# Reshaping a nanobody interface, one variant at a time

The starting design was a nanobody of 115 residues, and the prediction could not settle on how it sat against its target, a phosphotyrosine protein phosphatase I domain-containing protein from Bacillales.

Target sequence: MSKKPVRIYFLCIQNRCRSQIAEAFAKHYGKDNVIAESAGLEASDIHPLTIAVMKEIGIDISNHASKKIDMKTFLASNVIVKLCESLVERCPVVPFGITNVQWNILDPLEHSEGNIEALRKTRDEIENKVIDLLKGMNVPV

Starting nanobody: QLQLVESGGGLVQAGGSMRLSCAASRNIIAYEVGWHRQAPGKQRELVAKIFLDSADYADSVKGRFTISRDNTKNTVYLQMNSLKVEDTAVYYCAAREVGLKEVYWGQGTQVTVSS

In silico complex, binder last:
């Protein structure tokens, strides 16, 4: 029997930039070997520059939605990935048996909503971290 | 079958330091590896765990213990600083492949902290 897909849940505060990028790369590189989703503590709209920087590299996320954390999805996950440090005290406790990964990626929108170069750098950082995560789980990339 | 062998335990004075090693029989990159401990008459408890570069610690050891890994040696370490008498226990290495339920355990190594 083939190995079951690894379920990965990417979390940040608003699910409008960093976690959306991570989900997109996990789907792109992981294909059928992963089930990737993302969420935030708060629901919002995906930032337009998030869509733009992903489109620059051929990945269309224009139909993604920002969502609040769903506890059924959280508890069904094999891996929880926390992309920002401010989640530490606000995120649900990760139970034993679910792998907790902390990336603590800087918010590219902290200083300016229009700084596309900061988003490109963050996109590229997240791409590398997703690839490393998948390789670390023996997922073909 | 993955085999785990702990080493580095012994007797240490309170306030002192000790490093435990967990050597794996094969590559453990895809594994979450952790240290658990069991004091006499108590339940085994998680002390620290690591997967890739992400480590988690029990509240009782945060700031005093550091877990790390050397993938070229298939080895995970537990650096224990500022040791207290209540850290006295048998320390076990455990490994679980991410996404799977089976846990492999080592035989344990005794750590005794004297006052």
């Amino acid at each position: 029997m083939s190995k079951k897909p690894v379920r990965i849940y990417f979390l940040c505060i608003q699910n409008r930039c960093r976690s959306q990028i991570a989900e997109a790369f996990a789907k792109h590189y992981g294909k059928d070997n992963v089930i990737a989703e993302s969420a935030g503590l708060e629901a919002s709209d995906i930032h337009p520059l998030t869509i733009a920087v992903m489109k620059e590299i051929g990945i269309d996320i224009s139909n993604h939605a920002s969502k609040k954390i769903d506890m059924k999805t959280f508890l069904a996950s094999n891996v929880i990935v926390k992309l920002c440090e401010s989640l530490v005290e606000r995120c649900p406790v990760v139970p034993f048996g679910i792998t907790n990964v902390q990336w603590n990626i800087l918010d590219p929108l902290e200083h300016s909503e229009g700084n596309i170069e900061a988003l490109r750098k963050t996109r590229d950082e997240i791409e590398n971290k997703v690839i490393d995560l998948l390789k670390g789980m023996n997922v073909p990339v | 079958q993955l085999q785990l062998v702990e080493s580095g335990g012994g007797l240490v004075q309170a306030g002192g330091s000790m490093r435990l090693s967990c050597a794996a029989s094969r590559n453990i990159i895809a594994y979450e590896v952790g240290w658990h401990r069991q004091a006499p008459g108590k339940q085994r408890e998680l002390v620290a765990k690591i997967f890739l570069d992400s480590a988690d610690y029990a509240d009782s050891v945060k700031g005093r213990f550091t877990i790390s890994r050397d993938n070229t040696k298939n080895t995970v370490y537990l650096q224990m600083n500022s040791l207290k008498v209540e850290d006295t226990a048998v320390y076990y290495c455990a490994a679980r492949e991410v996404g799977l339920k089976e846990v492999y355990w080592g035989q344990g190594t005794q750590v005794t902290v004297s006052s």

Every structure here was computed, and every binding outcome was inferred from those structures, with nothing measured. Residues are numbered sequentially along each chain, not by an antibody scheme. Each variant was made from and compared with the reference, the best design up to that point.

## CDR2 and the target's strand

The first variant changed Ser54 to Met in CDR2, the nanobody's second binding loop, where the serine had no reliable contacts. Predicted binding was weaker, and the starting design remained the reference. The methionine variant could not be placed with confidence either, so no contact explained the loss.

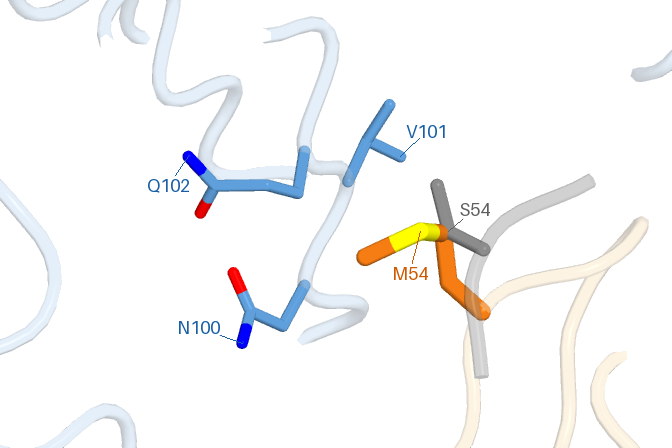
Ser54 to Met, with the old side chain in gray, the new one in orange, and target residues Asn100, Val101 and Gln102 in blue. These views use one predicted model apiece and draw its polar contacts as dashes; only those that persist from model to model count as bonds in the text.

Nearby, the binder's Asp56, also without an assignable partner, was changed to Glu. This variant came out ahead in the prediction and became the reference. The nanobody now had a defined pose, with Glu56 hydrogen bonding to Asn100 on a target strand. Glutamate keeps aspartate's charge but is one carbon longer, so added reach was the likely benefit.

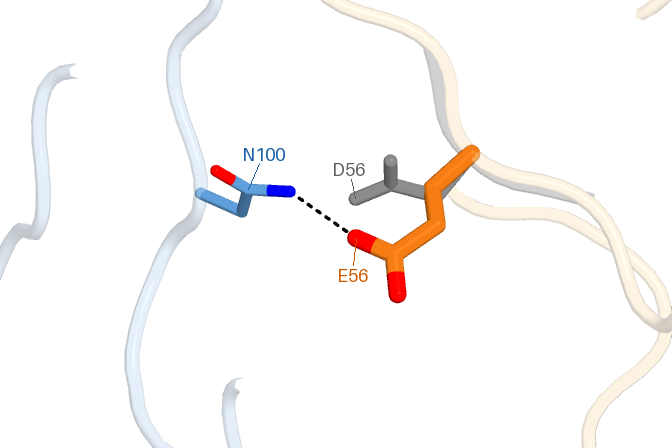
Asp56 to Glu beside the target's Asn100.

In this pose, the binder's Ser54 rested against target Val101 and hydrogen bonded to the backbone of Gln102. Mutating Ser54 to Gly made predicted binding far weaker, and the pose became uncertain. Removing the side chain probably cost contact with the strand while making the loop more flexible.

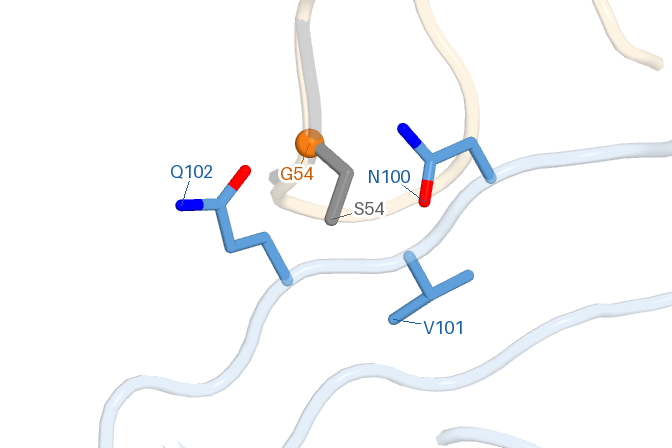
Ser54 to Gly, overlaid on the reference pose, with target Asn100, Val101 and Gln102.

Phe51 to His and Leu52 to Tyr were tested together. The phenylalanine had lain against the target's Thr99, Val101 and Met137, and the leucine against Leu133 and Gly136 on a target helix. The pair underperformed badly in silico and had no dependable placement. A more polar ring at 51 or a bulkier residue at 52 may have suited this largely nonpolar surface poorly.

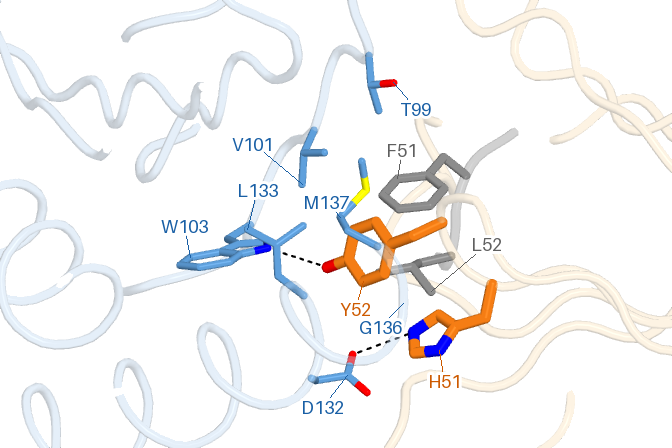
Phe51 to His and Leu52 to Tyr near target Thr99, Val101, Leu133, Gly136 and Met137.

## CDR1, CDR2 and the target's helix

In CDR1, Ile29 to Asn was paired with Ala30 to Val. The isoleucine had only grazed target Gly136, while the alanine sat against Met137. Predicted binding was stronger, and both mutations were carried forward.

Asn29 still just brushed Gly136, whereas Val30 pressed against the target's Gly136 and Asn138. Elsewhere, the binder's His36, Leu52 and Arg96 lost their packing with target Phe96, Gly136 and Gly97, respectively. The larger valine may have fitted the end of the helix better, though neither mutation was tested alone.

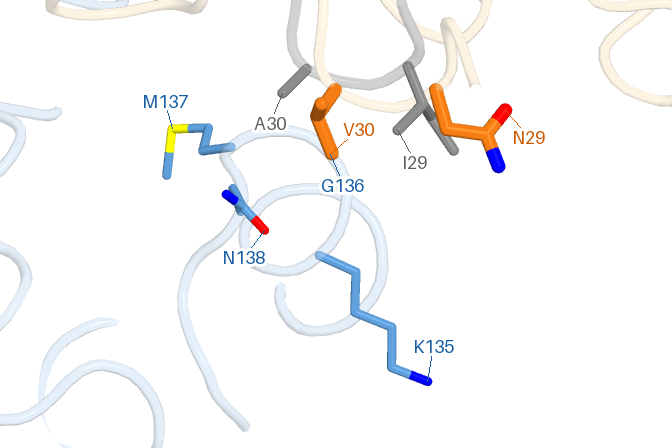
Ile29 to Asn and Ala30 to Val alongside target Gly136, Met137 and Asn138.

The binder's Leu52, which still leaned on target Leu133, was then shortened to Ala. The variant fell far behind in the prediction, with no clear pose. Alanine probably could not reach the helix, suggesting that the hydrophobic contact between the leucines mattered.

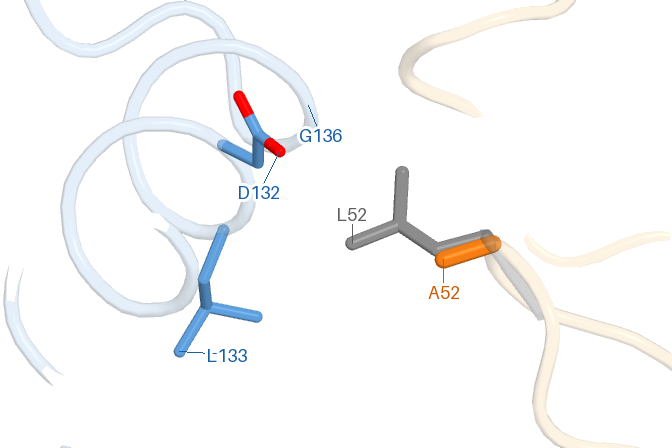
Leu52 to Ala facing target Asp132, Leu133 and Gly136.

## CDR3 and the surface between strand and helix

Glu97 to Asn and Gly99 to Glu altered CDR3 residues with only glancing contacts, the former with target Lys3 and Asn138, the latter with Asn78. Predicted binding was much weaker, and no trustworthy pose emerged. Such light contacts hardly explained the drop, although replacing glycine can restrict the shapes a loop adopts.

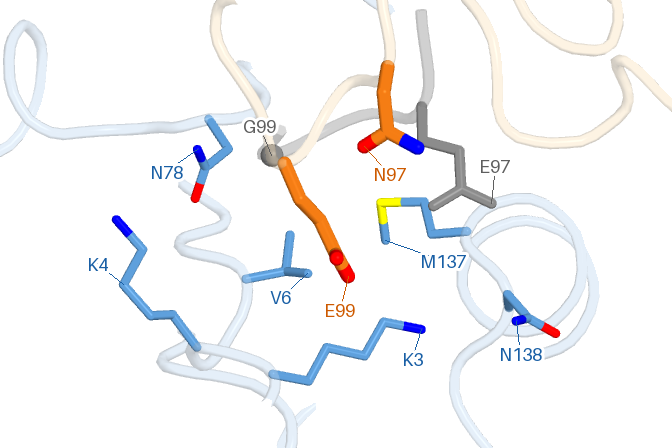
Glu97 to Asn and Gly99 to Glu with target Lys3, Asn78 and Asn138.

Another variant combined Glu97 to Leu with Val98 to Tyr. Unlike its lightly engaged neighbor, the binder's Val98 had nestled against target Thr99 and Met137. This design underperformed by a wide margin in silico and lacked a settled pose. Tyrosine may have been too large for the valine's place, but the leucine could also have contributed.

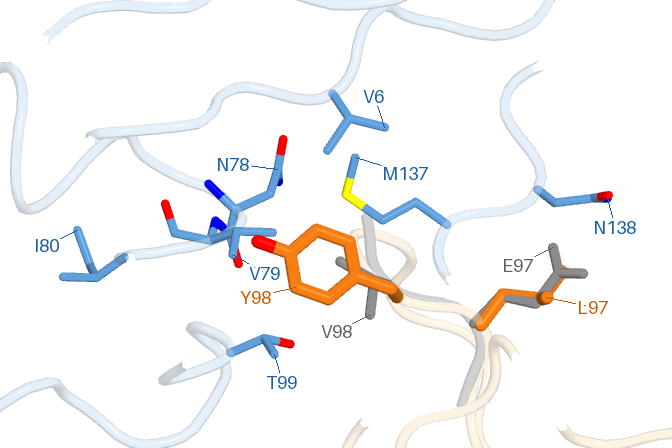
Glu97 to Leu and Val98 to Tyr, overlaid on the reference pose, near target Thr99, Met137 and Asn138.

Phe51 to Met replaced the CDR2 ring that spanned Thr99 and Val101 on the target's strand and Leu133 and Gly136 on its helix. The prediction put this variant far behind and could not place it reliably. Since methionine is also hydrophobic, the ring's flat, rigid shape seemed to matter.

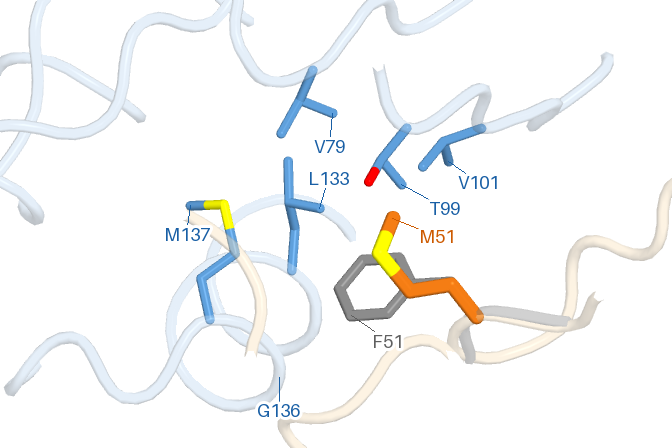
Phe51 to Met, overlaid on the reference pose, among target Thr99, Val101, Leu133 and Gly136.

Val98 to His changed only the CDR3 residue lying against target Thr99 and Met137. Predicted binding weakened sharply, leaving the pose unresolved. This pointed to a preference for a compact, nonpolar side chain over a larger, polar ring.

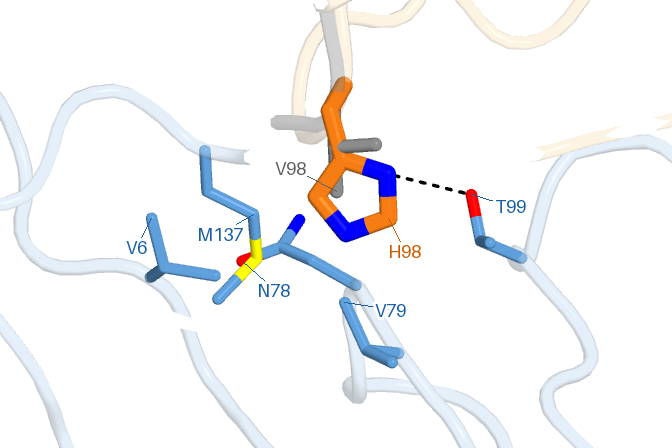
Val98 to His near target Asn78, Thr99 and Met137.

Val98 to Tyr was next combined with Glu32 to Asn in CDR1. Both original residues had touched target Thr99, and the glutamate had also hydrogen bonded to it. The combination came out far behind in the prediction, without a credible pose. Crowding at 98, a lost bond from the shorter residue at 32, or both could have been responsible.

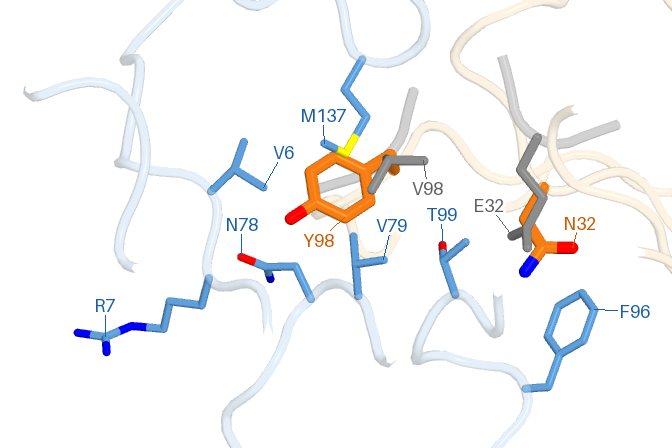
Glu32 to Asn and Val98 to Tyr with target Phe96, Thr99 and Met137.

Phe51 to Asn put a small amide where the binder's ring had bridged the target's strand and helix. It underperformed severely in silico, and its placement was uncertain. Asparagine presumably offered too little nonpolar surface to cover target Val101 and Leu133.

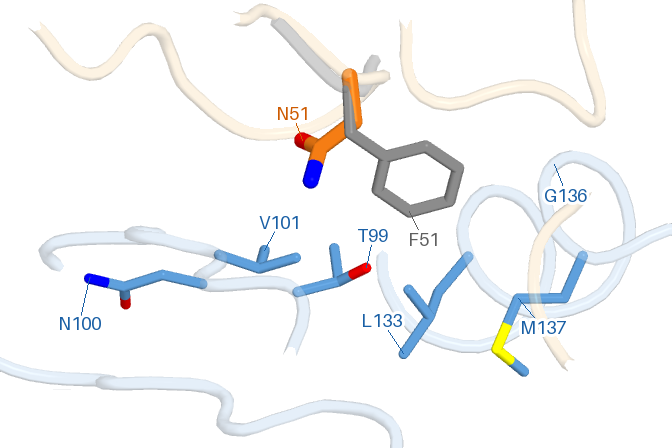
Phe51 to Asn, overlaid on the reference pose, beside target Thr99, Val101, Leu133 and Gly136.

## Along the strand and its neighboring loops

The binder's Glu56, which touched and hydrogen bonded to target Asn100, was changed to His. Predicted binding was essentially unchanged, so the reference kept glutamate. Histidine also lay against Asn100 and bonded to its backbone, suggesting that reach and hydrogen bonding counted for more than negative charge.

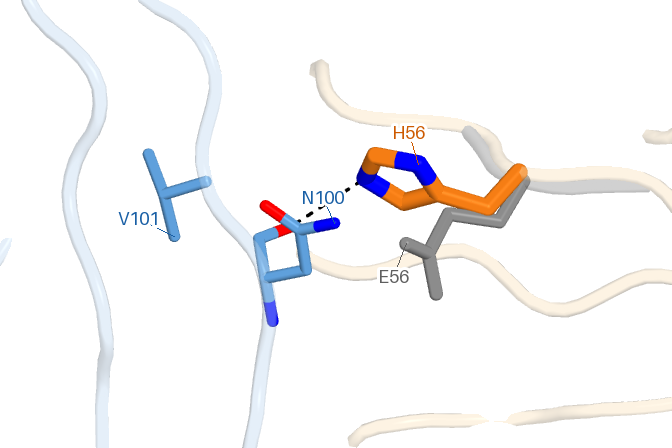
Glu56 to His next to target Asn100 and Val101.

Arg96 to His came together with Gly99 to Ser in CDR3. The arginine had skimmed target Gly97 and Thr99, and the glycine had skimmed Asn78. The variant trailed far behind in the prediction and had no firm pose. The contacts offered little explanation, but both variants that replaced the binder's Gly99 had now fared poorly, hinting that the loop needed its flexibility or small size.

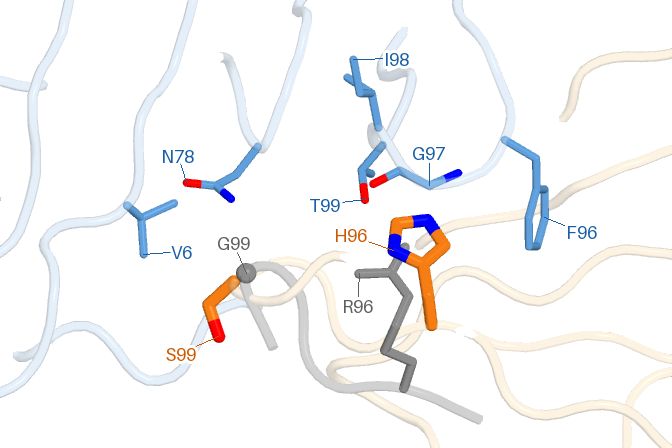
Arg96 to His and Gly99 to Ser near target Asn78, Gly97 and Thr99.

Ser54 to Tyr replaced the CDR2 serine that bonded to the backbone of target Gln102. This variant outperformed the reference in silico and took its place. Tyr54 lay across the target's Val101, Gln102 and Trp103 and hydrogen bonded to Trp103. A broad ring with a polar tip apparently gained enough along the strand to outweigh the packing lost between binder Val30 and target Gly136, and between binder Leu52 and target Leu133.

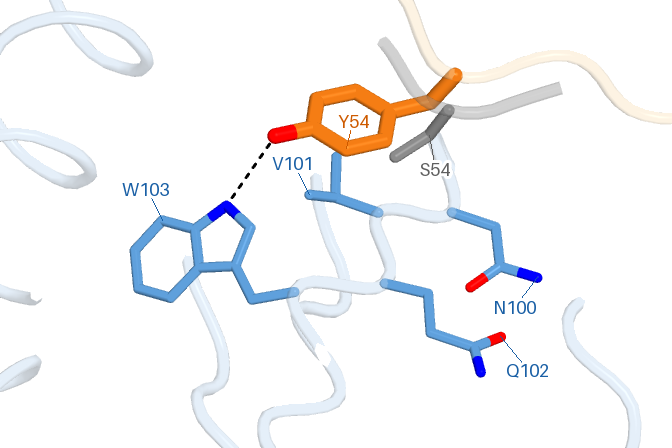
Ser54 to Tyr alongside target Val101, Gln102 and Trp103.

Phe51 to Leu was tried with Val98 to Thr. Both original residues had contacted target Thr99 and Met137, with the phenylalanine also covering Val101, Leu133 and Gly136. Predicted binding was far weaker, and the pose was no longer clear. Leucine lacks the aromatic face and threonine adds polarity to valine's shape, so either could have disturbed the hydrophobic packing.

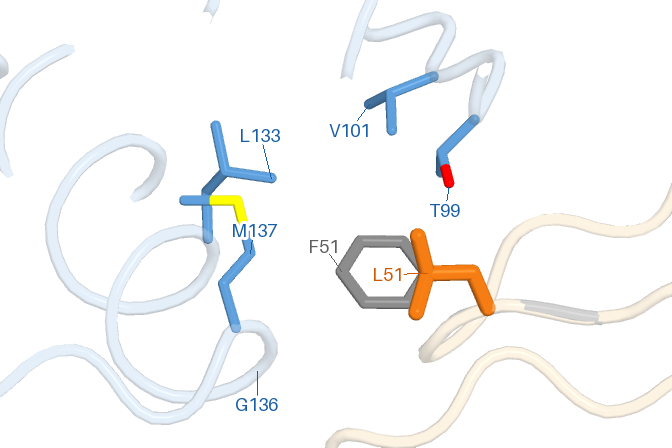
Phe51 to Leu, overlaid on the reference pose, with target Thr99, Val101, Leu133, Gly136 and Met137.

Arg96 to His was then paired with Glu97 to Gln. In the current reference, the arginine hydrogen bonded to the backbone of target Gly97, and the glutamate formed a salt bridge with target Lys3. The pair came out ahead in the prediction, and both mutations were kept.

His96 had no consistent target contact and Gln97 merely brushed Asn138, so the contacts did not explain the gain. The result did show that His96 could be tolerated, which cast more suspicion on its earlier partner, Gly99 to Ser.

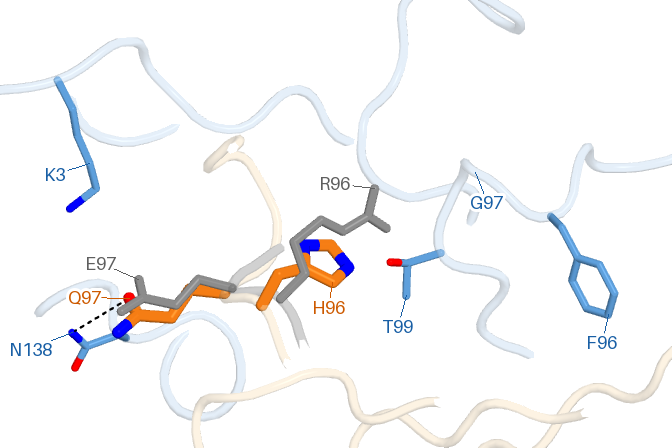
Arg96 to His and Glu97 to Gln with target Lys3, Gly97 and Asn138.

Val30 to Thr and Gln97 to Leu changed binder residues that met target Asn138, the valine closely and the glutamine faintly. The variant underperformed heavily in silico. Thr30 only grazed Gly136 and Asn138, Leu97 found no lasting partner, and the nanobody shifted.

The binder's Glu32, His36 and Ala94 now met target Phe96, but Leu46 lost its packing there. Hydrogen bonds from binder Glu32 to target Thr99 and from binder Lys49 to the Phe96 backbone also disappeared. The new packing probably did not repay those losses, though neither mutation could be blamed alone.

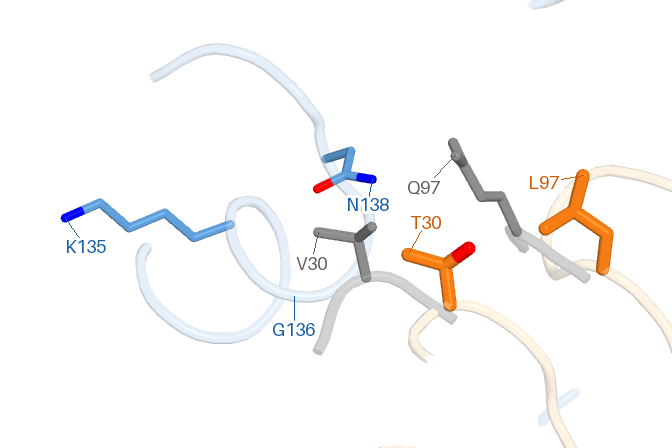
Val30 to Thr and Gln97 to Leu near target Lys135, Gly136 and Asn138.

## The interface as a whole

The best design carried Ile29 to Asn, Ala30 to Val, Ser54 to Tyr, Asp56 to Glu, Arg96 to His and Glu97 to Gln. Its predicted binding was far stronger than the starting design's, and its interface was modelled with moderate confidence.

Final nanobody: QLQLVESGGGLVQAGGSMRLSCAASRNINVYEVGWHRQAPGKQRELVAKIFLDYAEYADSVKGRFTISRDNTKNTVYLQMNSLKVEDTAVYYCAAHQVGLKEVYWGQGTQVTVSS

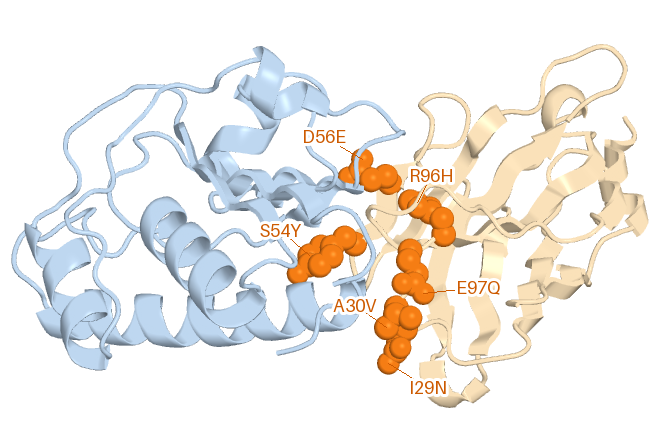
The final complex, with the target in pale blue, the binder in pale orange, and side chains that differ from the start as orange spheres.

The predictions favored a binder that covered the surface between the target's strand and helix with phenylalanine at 51, supported by leucine at 52 and a compact, nonpolar valine at 98. Along the strand, they preferred tyrosine at 54 reaching target Trp103, and a hydrogen bonding residue at 56, Glu or His, long enough to meet target Asn100. Around this core, the binder's Val30 met target Asn138, Glu32 bonded to Thr99, and Leu46, Lys49 and Ala58 gathered on Phe96, although these contributions were never isolated.

The predictions disfavored replacing the binder's Phe51, trimming positions 52 or 54, and placing bulky or polar residues at 98. Less certainly, since the evidence came from paired mutations, they also favored keeping glycine at 99 and avoiding leucine at 97.